# A minibinder against L-dopachrome isomerase

A phenylalanine on one helix of L-dopachrome isomerase marks our site, with a tyrosine beside it and charged loops nearby. Our binder is a helical protein of 82 residues. All structures and outcomes here come from prediction, so real binding may differ.

The target: MPTFVVNTNLPKDKIPPDFLQQTSAFLAKQLEKPEFYVVVRVNPDQMMITAGTNEPCAIVELHNITDGAKNKENAEAITNFIESTLAIPKSRFYVIFTNLRREDIAFQGKTFA

The starting binder: SGFSRLRALLQSLGMTAAQVEAEREAINRLVVELERSGRTLPGLSFEESQAERSAEMIARAHPAVRTPENKRRVREAVLDYQ

Co-folded model of the target and the binder:
């Protein structure tokens, strides 16, 4: 059940036109989850600052049913993916992991518990 | 978590890495087909229906899964994949 959100001050026209499709496929493969359950959202044109400057930056969030054992490995892969696809330096974004329990997420009116 | 529990189980039941990957791809197709058809099993959630049907599919293809105990273990591991 991966839900992935990118908030960035990049303008919308700097987001690759196939970014959502690329990211969905990347996450399904990286997380070893069916792509059916992957949700990706990008919010461009955000008012953001990091390290005292408003140069390109982001906040990246991954919500997933997991115990977090793979977060270290996934952090490397996600960071490389975001840098290569959005051209945002690795020093200018955070990746936030939310390790969901099955009772914390629902689909079609039922939790995964 | 994720696919690792199912991979380990299927390999312990004698499946090759290639067979395990083929089943992962088959599960991915089955979940799309289940959503499109809307034919969940009575009294089961979407995810429970998908896991039940996936375990049946795998058991049809692999005799080692056909025991009630092994089919139940596969179904539970499919729930972890989701």
């Amino acid at each position: 059940m991966p839900t992935f959100v990118v908030n960035t001050n990049l303008p919308k026209d700097k987001i690759p036109p196939d970014f959502l499709q690329q990211t969905s496929a990347f996450l399904a493969k990286q997380l070893e989850k069916p792509e059916f359950y992957v949700v990706v959202r990008v919010n461009p044109d955000q008012m953001m600052i990091t390290a005292g400057t408003n140069e390109p930056c982001a906040i990246v969030e991954l919500h997933n049913i997991t115990d977090g054992a793979k977060n270290k490995e996934n952090a490397e892969a996600i960071t490389n993916f975001i840098e290569s696809t959005l051209a945002i330096p690795k020093s200018r974004f955070y990746v936030i992991f939310t390790n969901l329990r099955r009772e914390d997420i629902a689909f079609q009116g039922k939790t995964f518990a | 978590s994720g696919f690792s529990r199912l991979r380990a189980l299927l390999q312990s039941l004698g499946m090759t890495a290639a067979q395990v990957e083929a089943e992962r791809e088959a599960i991915n197709r089955l979940v799309v087909e289940l959503e499109r058809s809307g034919r969940t099993l009575p009294g089961l959630s979407f995810e429970e229906s998908q896991a039940e049907r996936s375990a049946e599919m795998i058991a049809r293809a692999h005799p080692a899964v056909r025991t009630p105990e092994n089919k139940r273990r596969v179904r539970e591991a499919v729930l972890d994949y989701q």

Each step mutates the binder and is compared with the best design so far.

## Helices 2 and 4

Step 1 makes A22R in helix 2, where alanine has no lasting contact with the target. Is this mutation predicted to enhance affinity, reduce it, or be neutral?

Prediction: Neutral. Arginine finds no steady partner either, so the position probably lies outside the interface. We keep alanine.

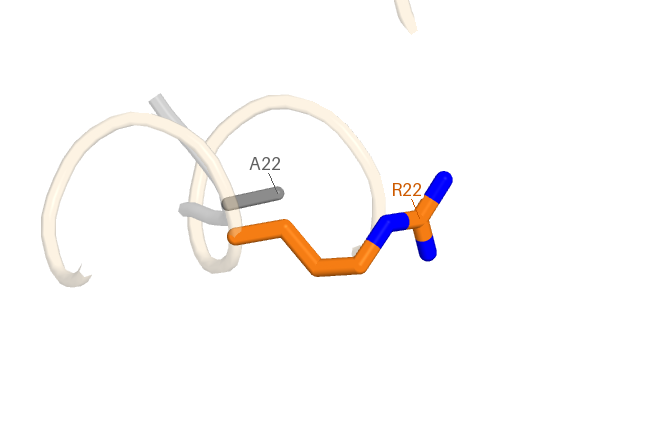
A22R, with no target residue near enough to draw; close-ups show old side chains in gray, new ones in orange and target residues in blue. Only one of the repeated predictions is pictured each time, with dashes for its possible hydrogen bonds; the text follows the consensus of the predictions, so the two can differ.

Step 2 makes L79K in helix 4, where the backbone hydrogen-bonds to target R102. Is modelled binding enhanced?

Prediction: Yes, greatly, and K79 is carried forward. The backbone bond stays. Elsewhere, binder S1 gains a hydrogen bond to target E32, and G2 pairs backbones with target L31, while binder Q50 replaces Q82 in bonding to target Y37. Lysine beside arginine is no obvious match, so the benefit may come from the whole binder settling differently.

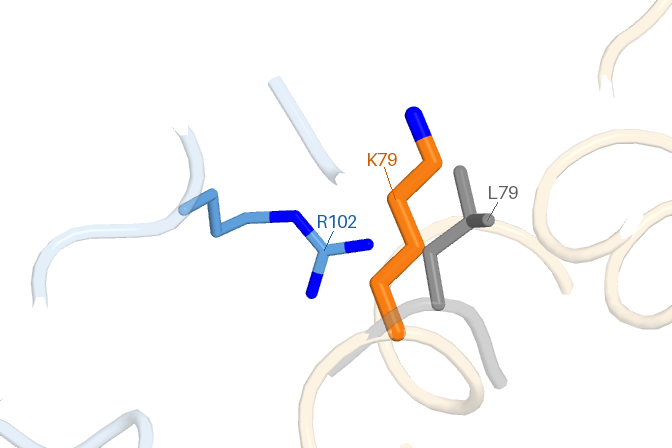
L79K beside target R102.

## The chain ends and their neighbors

Step 3 makes F3N in helix 1, replacing a ring that lies against target E32. How does it fare against the best design so far?

Prediction: Far worse. The binder has no reliable placement. Small, polar asparagine probably cannot replace the ring's broad packing surface.

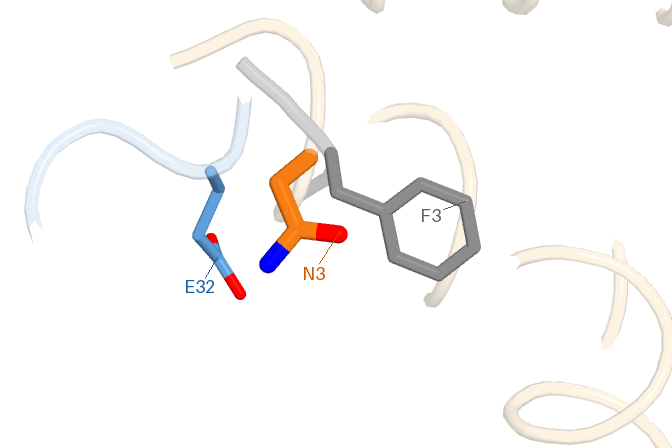
F3N, overlaid on the earlier design's pose, with target E32.

Step 4 combines S1Q, S45F and Q82R. Binder S1 bonds to target E32, and S45 rests on target K110. The terminal Q82 bonds to target M1, K33 and R102 and lies against Y37 and F112. How would you classify the expected effect on affinity?

Prediction: Strongly affinity-reducing. No convincing complex forms. Arginine might be repelled by target R102, but we cannot separate the three mutations.

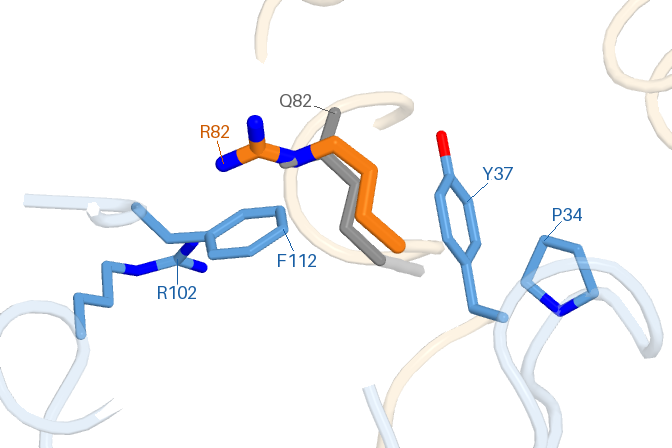
Q82R with target P34, Y37, R102 and F112.

Step 5 makes S1K alone, replacing the serine bonded to target E32. Does predicted binding improve?

Prediction: No, it is diminished. Lysine only grazes target E32 and D67, and binder G2 loses its backbone bond to target L31. Nearby acids do not guarantee a salt bridge, and this long side chain may simply sit less snugly.

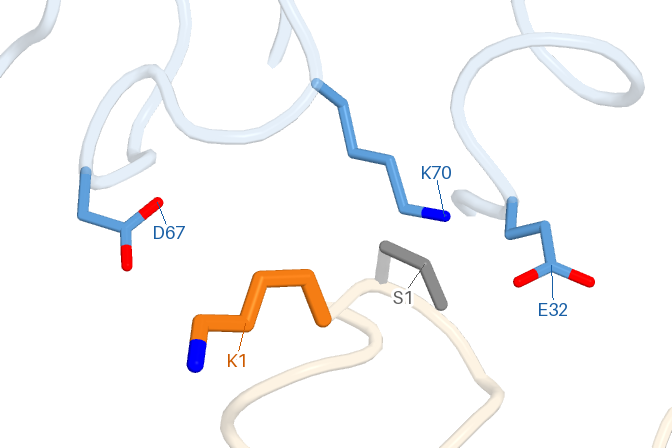
S1K with target E32, D67 and K70.

Step 6 combines G2R, F46N and E47A. G2 pairs with the backbone of target L31. In helix 3, F46 nestles against target F36, Y37, F107 and Q108, and E47 against target F112. How does this variant compare?

Prediction: It fares far worse. Its position on the target becomes uncertain. Removing a ring from an aromatic cluster is a plausible cause, though the other mutations may contribute.

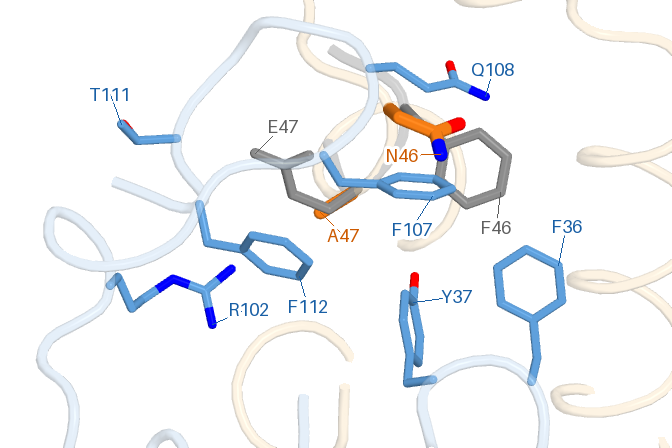
F46N and E47A, overlaid on the earlier pose, with target F36, Y37, R102, F107, Q108, T111 and F112.

Step 7 makes R7E in helix 1, where arginine forms a salt bridge with target E32. Is the predicted effect enhancing, reducing or neutral?

Prediction: Strongly affinity-reducing. The binder finds no dependable pose, probably because an attractive pair of charges becomes a repulsive one.

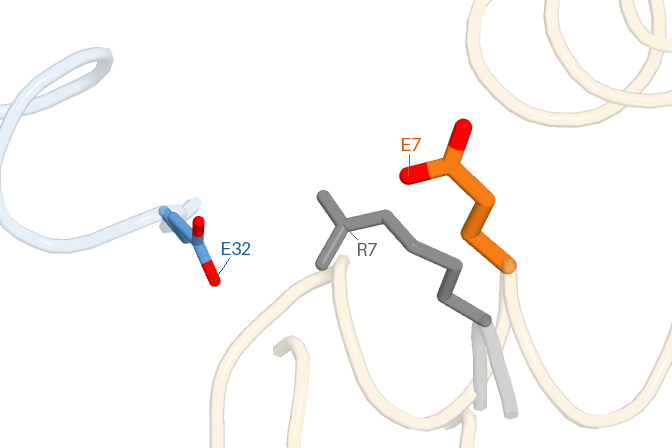
R7E with target E32.

## Around the target's aromatic patch

Step 8 pairs S1D with E35Y. S1 bonds to target E32, and E35, in helix 2, lies against target F36. Is modelled binding enhanced?

Prediction: Yes, and both mutations are carried forward. Y35 reaches target F107 as well as F36. Binder D1 sits near the like-charged target D67, and the G2 bond to target L31 and the F46 contact with target Q108 disappear. The added aromatic packing may outweigh these costs, but this step does not isolate it.

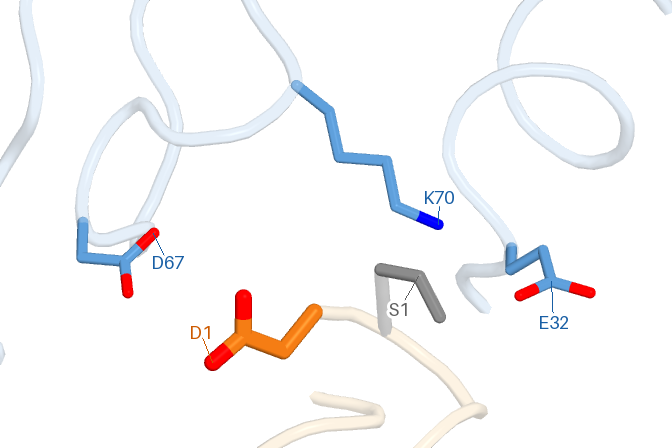
S1D with target E32, D67 and K70.

Step 9 pairs V32S with S45E. Binder V32 only brushes target F36, while S45 rests on target K110. How does the pair fare?

Prediction: Far worse. No trustworthy pose emerges, although glutamate near lysine looks attractive. The contacts do not explain this, and either mutation could be responsible.

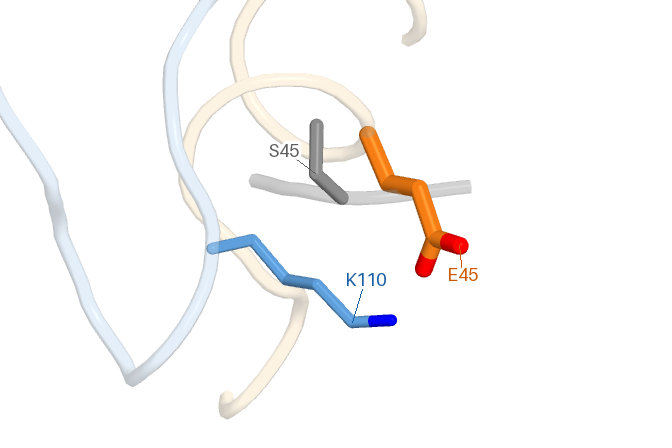
S45E with target K110.

Step 10 combines N28V, D80E and Y81N. N28 touches target P34, the D80 backbone bonds to target K33, and Y81 covers target E32, K33 and P34. Which way does predicted affinity move, if at all?

Prediction: Sharply down. The complex is no longer well defined. Asparagine offers much less surface than tyrosine, which may matter, but Y81N is not tested alone.

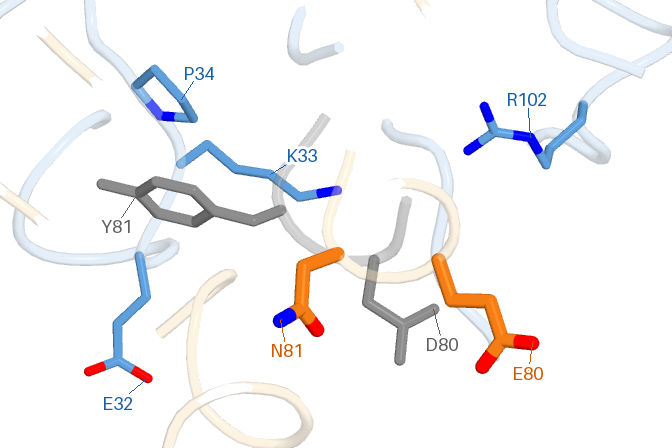
Y81N and D80E, overlaid on the earlier pose, with target E32, K33, P34 and R102.

Step 11 pairs F46W with Q82R. F46 lies against target F36, Y37 and F107, and the contacts of Q82 include a hydrogen bond to target R102. Is predicted binding enhanced?

Prediction: No, it is greatly diminished. W46 keeps the aromatic contacts and adds target Q108. R82 gains a bond to the backbone of target F112, but now meets R102 as a like charge. Binder D80 gains a salt bridge to that arginine, while N28, Q50 and K79 lose contacts. Charge repulsion fits both variants containing Q82R, though tryptophan's bulk could also contribute.

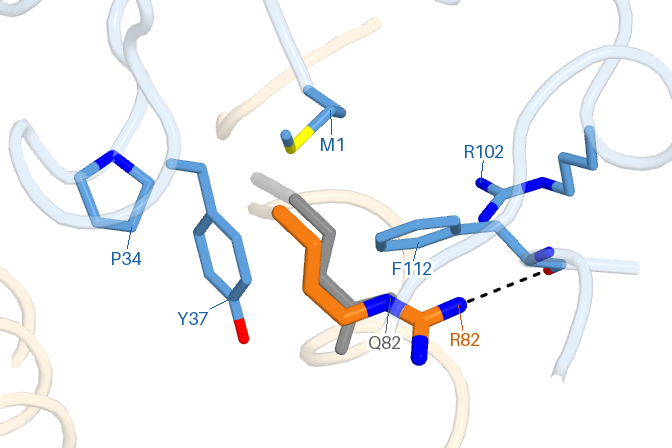
Q82R with target M1, P34, Y37, R102 and F112.

## The target's glutamate–proline loop

Step 12 pairs F3Y with R7L. Both old residues meet target E32, F3 by packing and R7 through a salt bridge. How does this compare with the best design so far?

Prediction: It fares far worse. Y3 still lies against target E32, but L7 has no steady partner. Binder Q50, K79 and D80 lose contacts, and a new salt bridge from E47 to target R102 does not compensate. Losing the R7 bridge is the likeliest cause, in line with step 7.

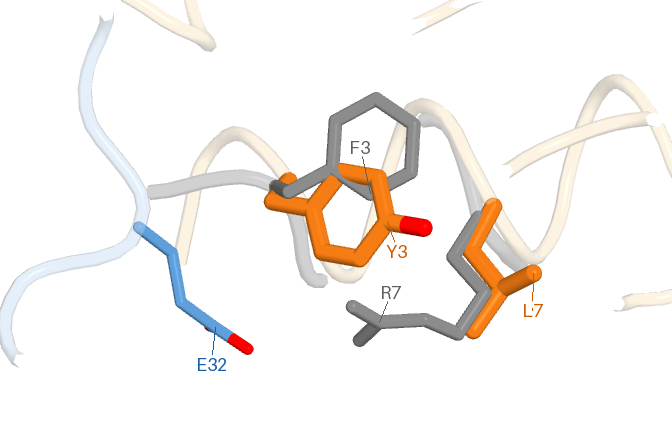
F3Y and R7L with target E32.

Step 13 makes F3Y and R7L together with D1E, lengthening the acid that sits near target D67. How would you classify the expected effect?

Prediction: Strongly affinity-reducing. Binder E1 touches and hydrogen-bonds to target T66, yet remains near D67. Y3 keeps its packing and L7 again has no partner. The new bond apparently cannot make up for the changes in helix 1.

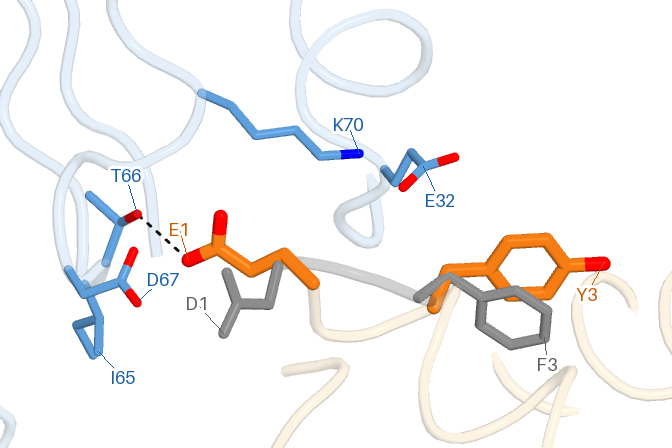
D1E and F3Y with target E32, I65, T66, D67 and K70.

Step 14 makes N28E, where asparagine in helix 2 touches target P34. Is modelled binding enhanced?

Prediction: No, it is diminished. Glutamate still touches the proline, and binder D1 is no longer close to target D67. Neither observation explains the decline.

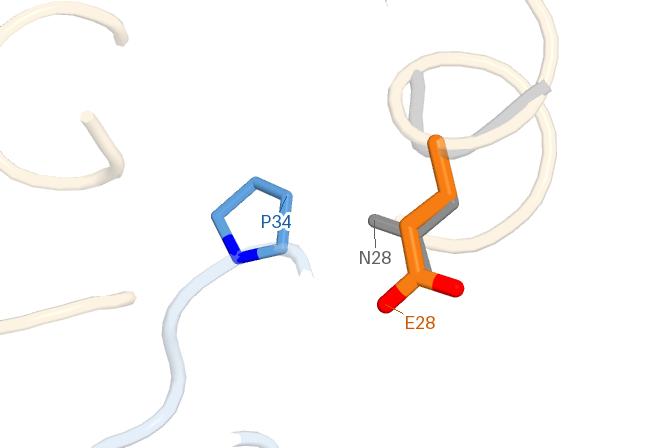
N28E with target P34.

Step 15 pairs F3L with R7G, replacing the ring and the salt bridge at target E32. How does the variant fare?

Prediction: Far worse. It has no reliable placement. Leucine offers less surface, and glycine removes the charge and may loosen the helix, so both could contribute.

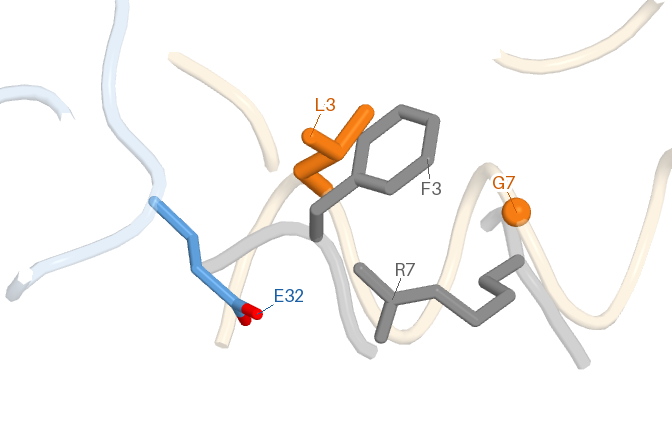
F3L and R7G with target E32.

## The aromatic patch and its rim

Step 16 combines D1S, Y35A and E47P. D1 sits near target D67, Y35 lies against target F36 and F107, and E47 touches target F112. Is the predicted effect enhancing, reducing or neutral?

Prediction: Neutral, so these mutations are not kept. S1 bonds to target E32 again, and binder G2 and F46 regain target L31 and Q108, respectively. P47 keeps the contact with target F112, but A35 reaches only F36. Gains at the N-terminus may offset the lost ring.

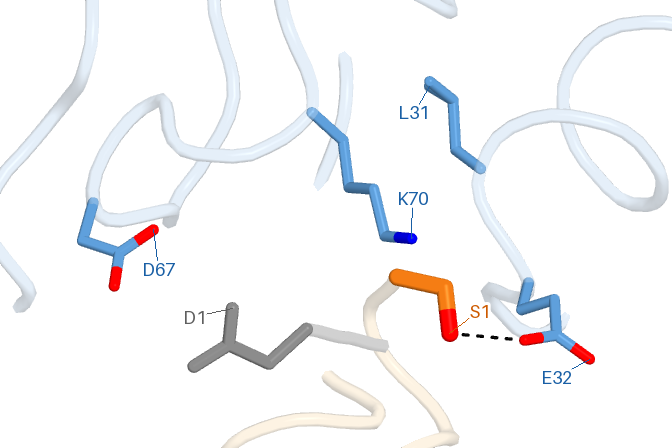
D1S with target L31, E32, D67 and K70.

Step 17 pairs N28L with K79R. N28 touches target P34, while K79 lies against target R102 and bonds to it through the backbone. Does predicted binding improve?

Prediction: No, it is greatly diminished. L28 still touches the proline. R79 keeps the backbone bond and adds bonds to the backbone of target F112 and A113, but brings its charge close to R102. Binder F3 and D80 gain bonds, while Q82 loses its hold on target K33, R102 and F112. Arginine may displace the binder's tail, though N28L could share the blame.

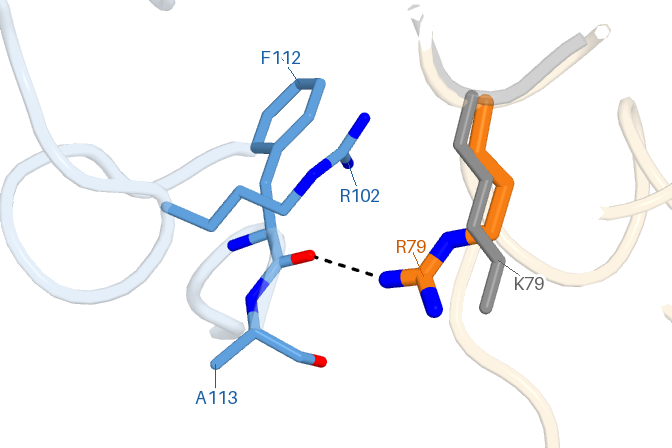
K79R with target R102, F112 and A113.

Step 18 combines D1S, Y35F and E47P, again replacing the acid near target D67, the ring on target F36 and F107, and the glutamate on target F112. How does it fare?

Prediction: Better, and all three are carried forward. S1 and G2 recover their bonds to target E32 and L31, P47 rests on target F112, and F35 touches both target F36 and F107. Only position 35 differs from step 16, so phenylalanine is favored over alanine, probably because it spans both rings.

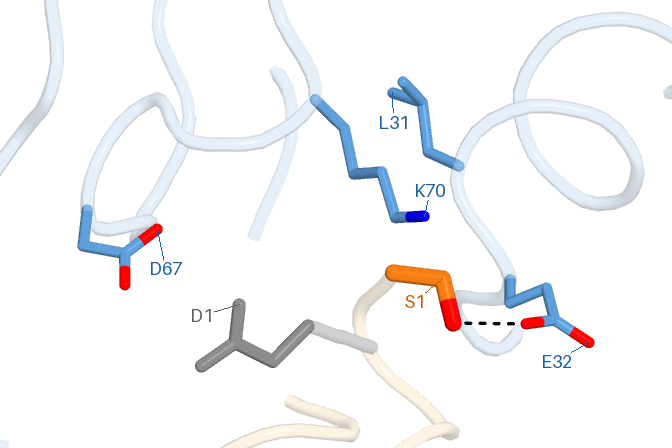
D1S with target L31, E32, D67 and K70.

Step 19 pairs V31H with E48L. Binder V31 lies against target F36 and Y37, and E48 just skims target A113. How would you classify the expected effect on affinity?

Prediction: Strongly affinity-reducing. H31 trades its packing for a hydrogen bond to target Y37, and L48 settles against target A113. Binder F3 gains a backbone bond to target E32, but S1 and G2 lose their contacts. A larger, polar ring may fit poorly where valine sits, although neither mutation is isolated.

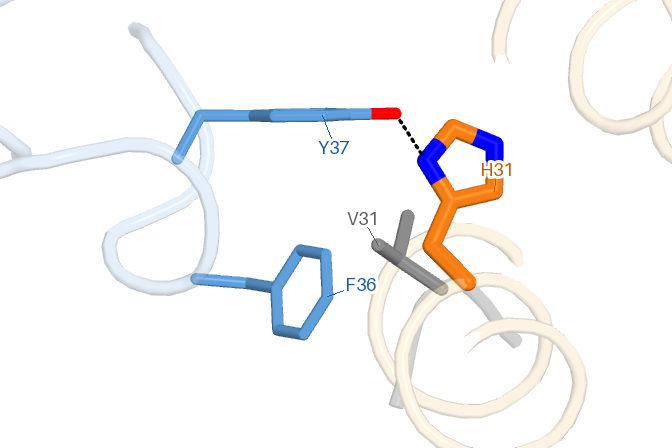
V31H with target F36 and Y37.

## The whole interface

The best design overall comes from step 18. It differs from the start by E35F, E47P and L79K, and its predicted binding is far better, with a confidently modelled interface.

Its sequence: SGFSRLRALLQSLGMTAAQVEAEREAINRLVVELFRSGRTLPGLSFPESQAERSAEMIARAHPAVRTPENKRRVREAVKDYQ

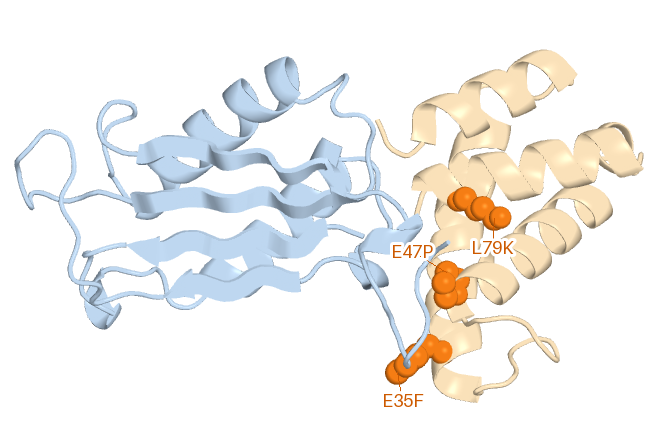
The final complex, with the target in pale blue, the binder in pale orange and side chains that differ from the start as orange spheres.

What does this target want? At target E32, the predictions favor a ring at binder position 3 and a positive charge at 7. Serine at 1 adds a hydrogen bond, while G2 pairs with the backbone of target L31.

On the aromatic patch of target F36, Y37 and F107, they favor nonpolar packing from binder V31, F35 and F46, with Q50 bonding to the tyrosine. Binder P47 suits target F112, though its own contribution is untested. Around target K33, P34 and R102, they favor binder N28, K79, Y81 and a neutral Q82, which also pairs with the backbone of target M1.

The predictions argue against lysine at binder position 1, asparagine at 3, and glutamate at 7 or 28. Less certainly, because the mutations come in groups, they disfavor removing the rings at 46 and 81, histidine at 31, and arginine at 79 or 82 beside target R102.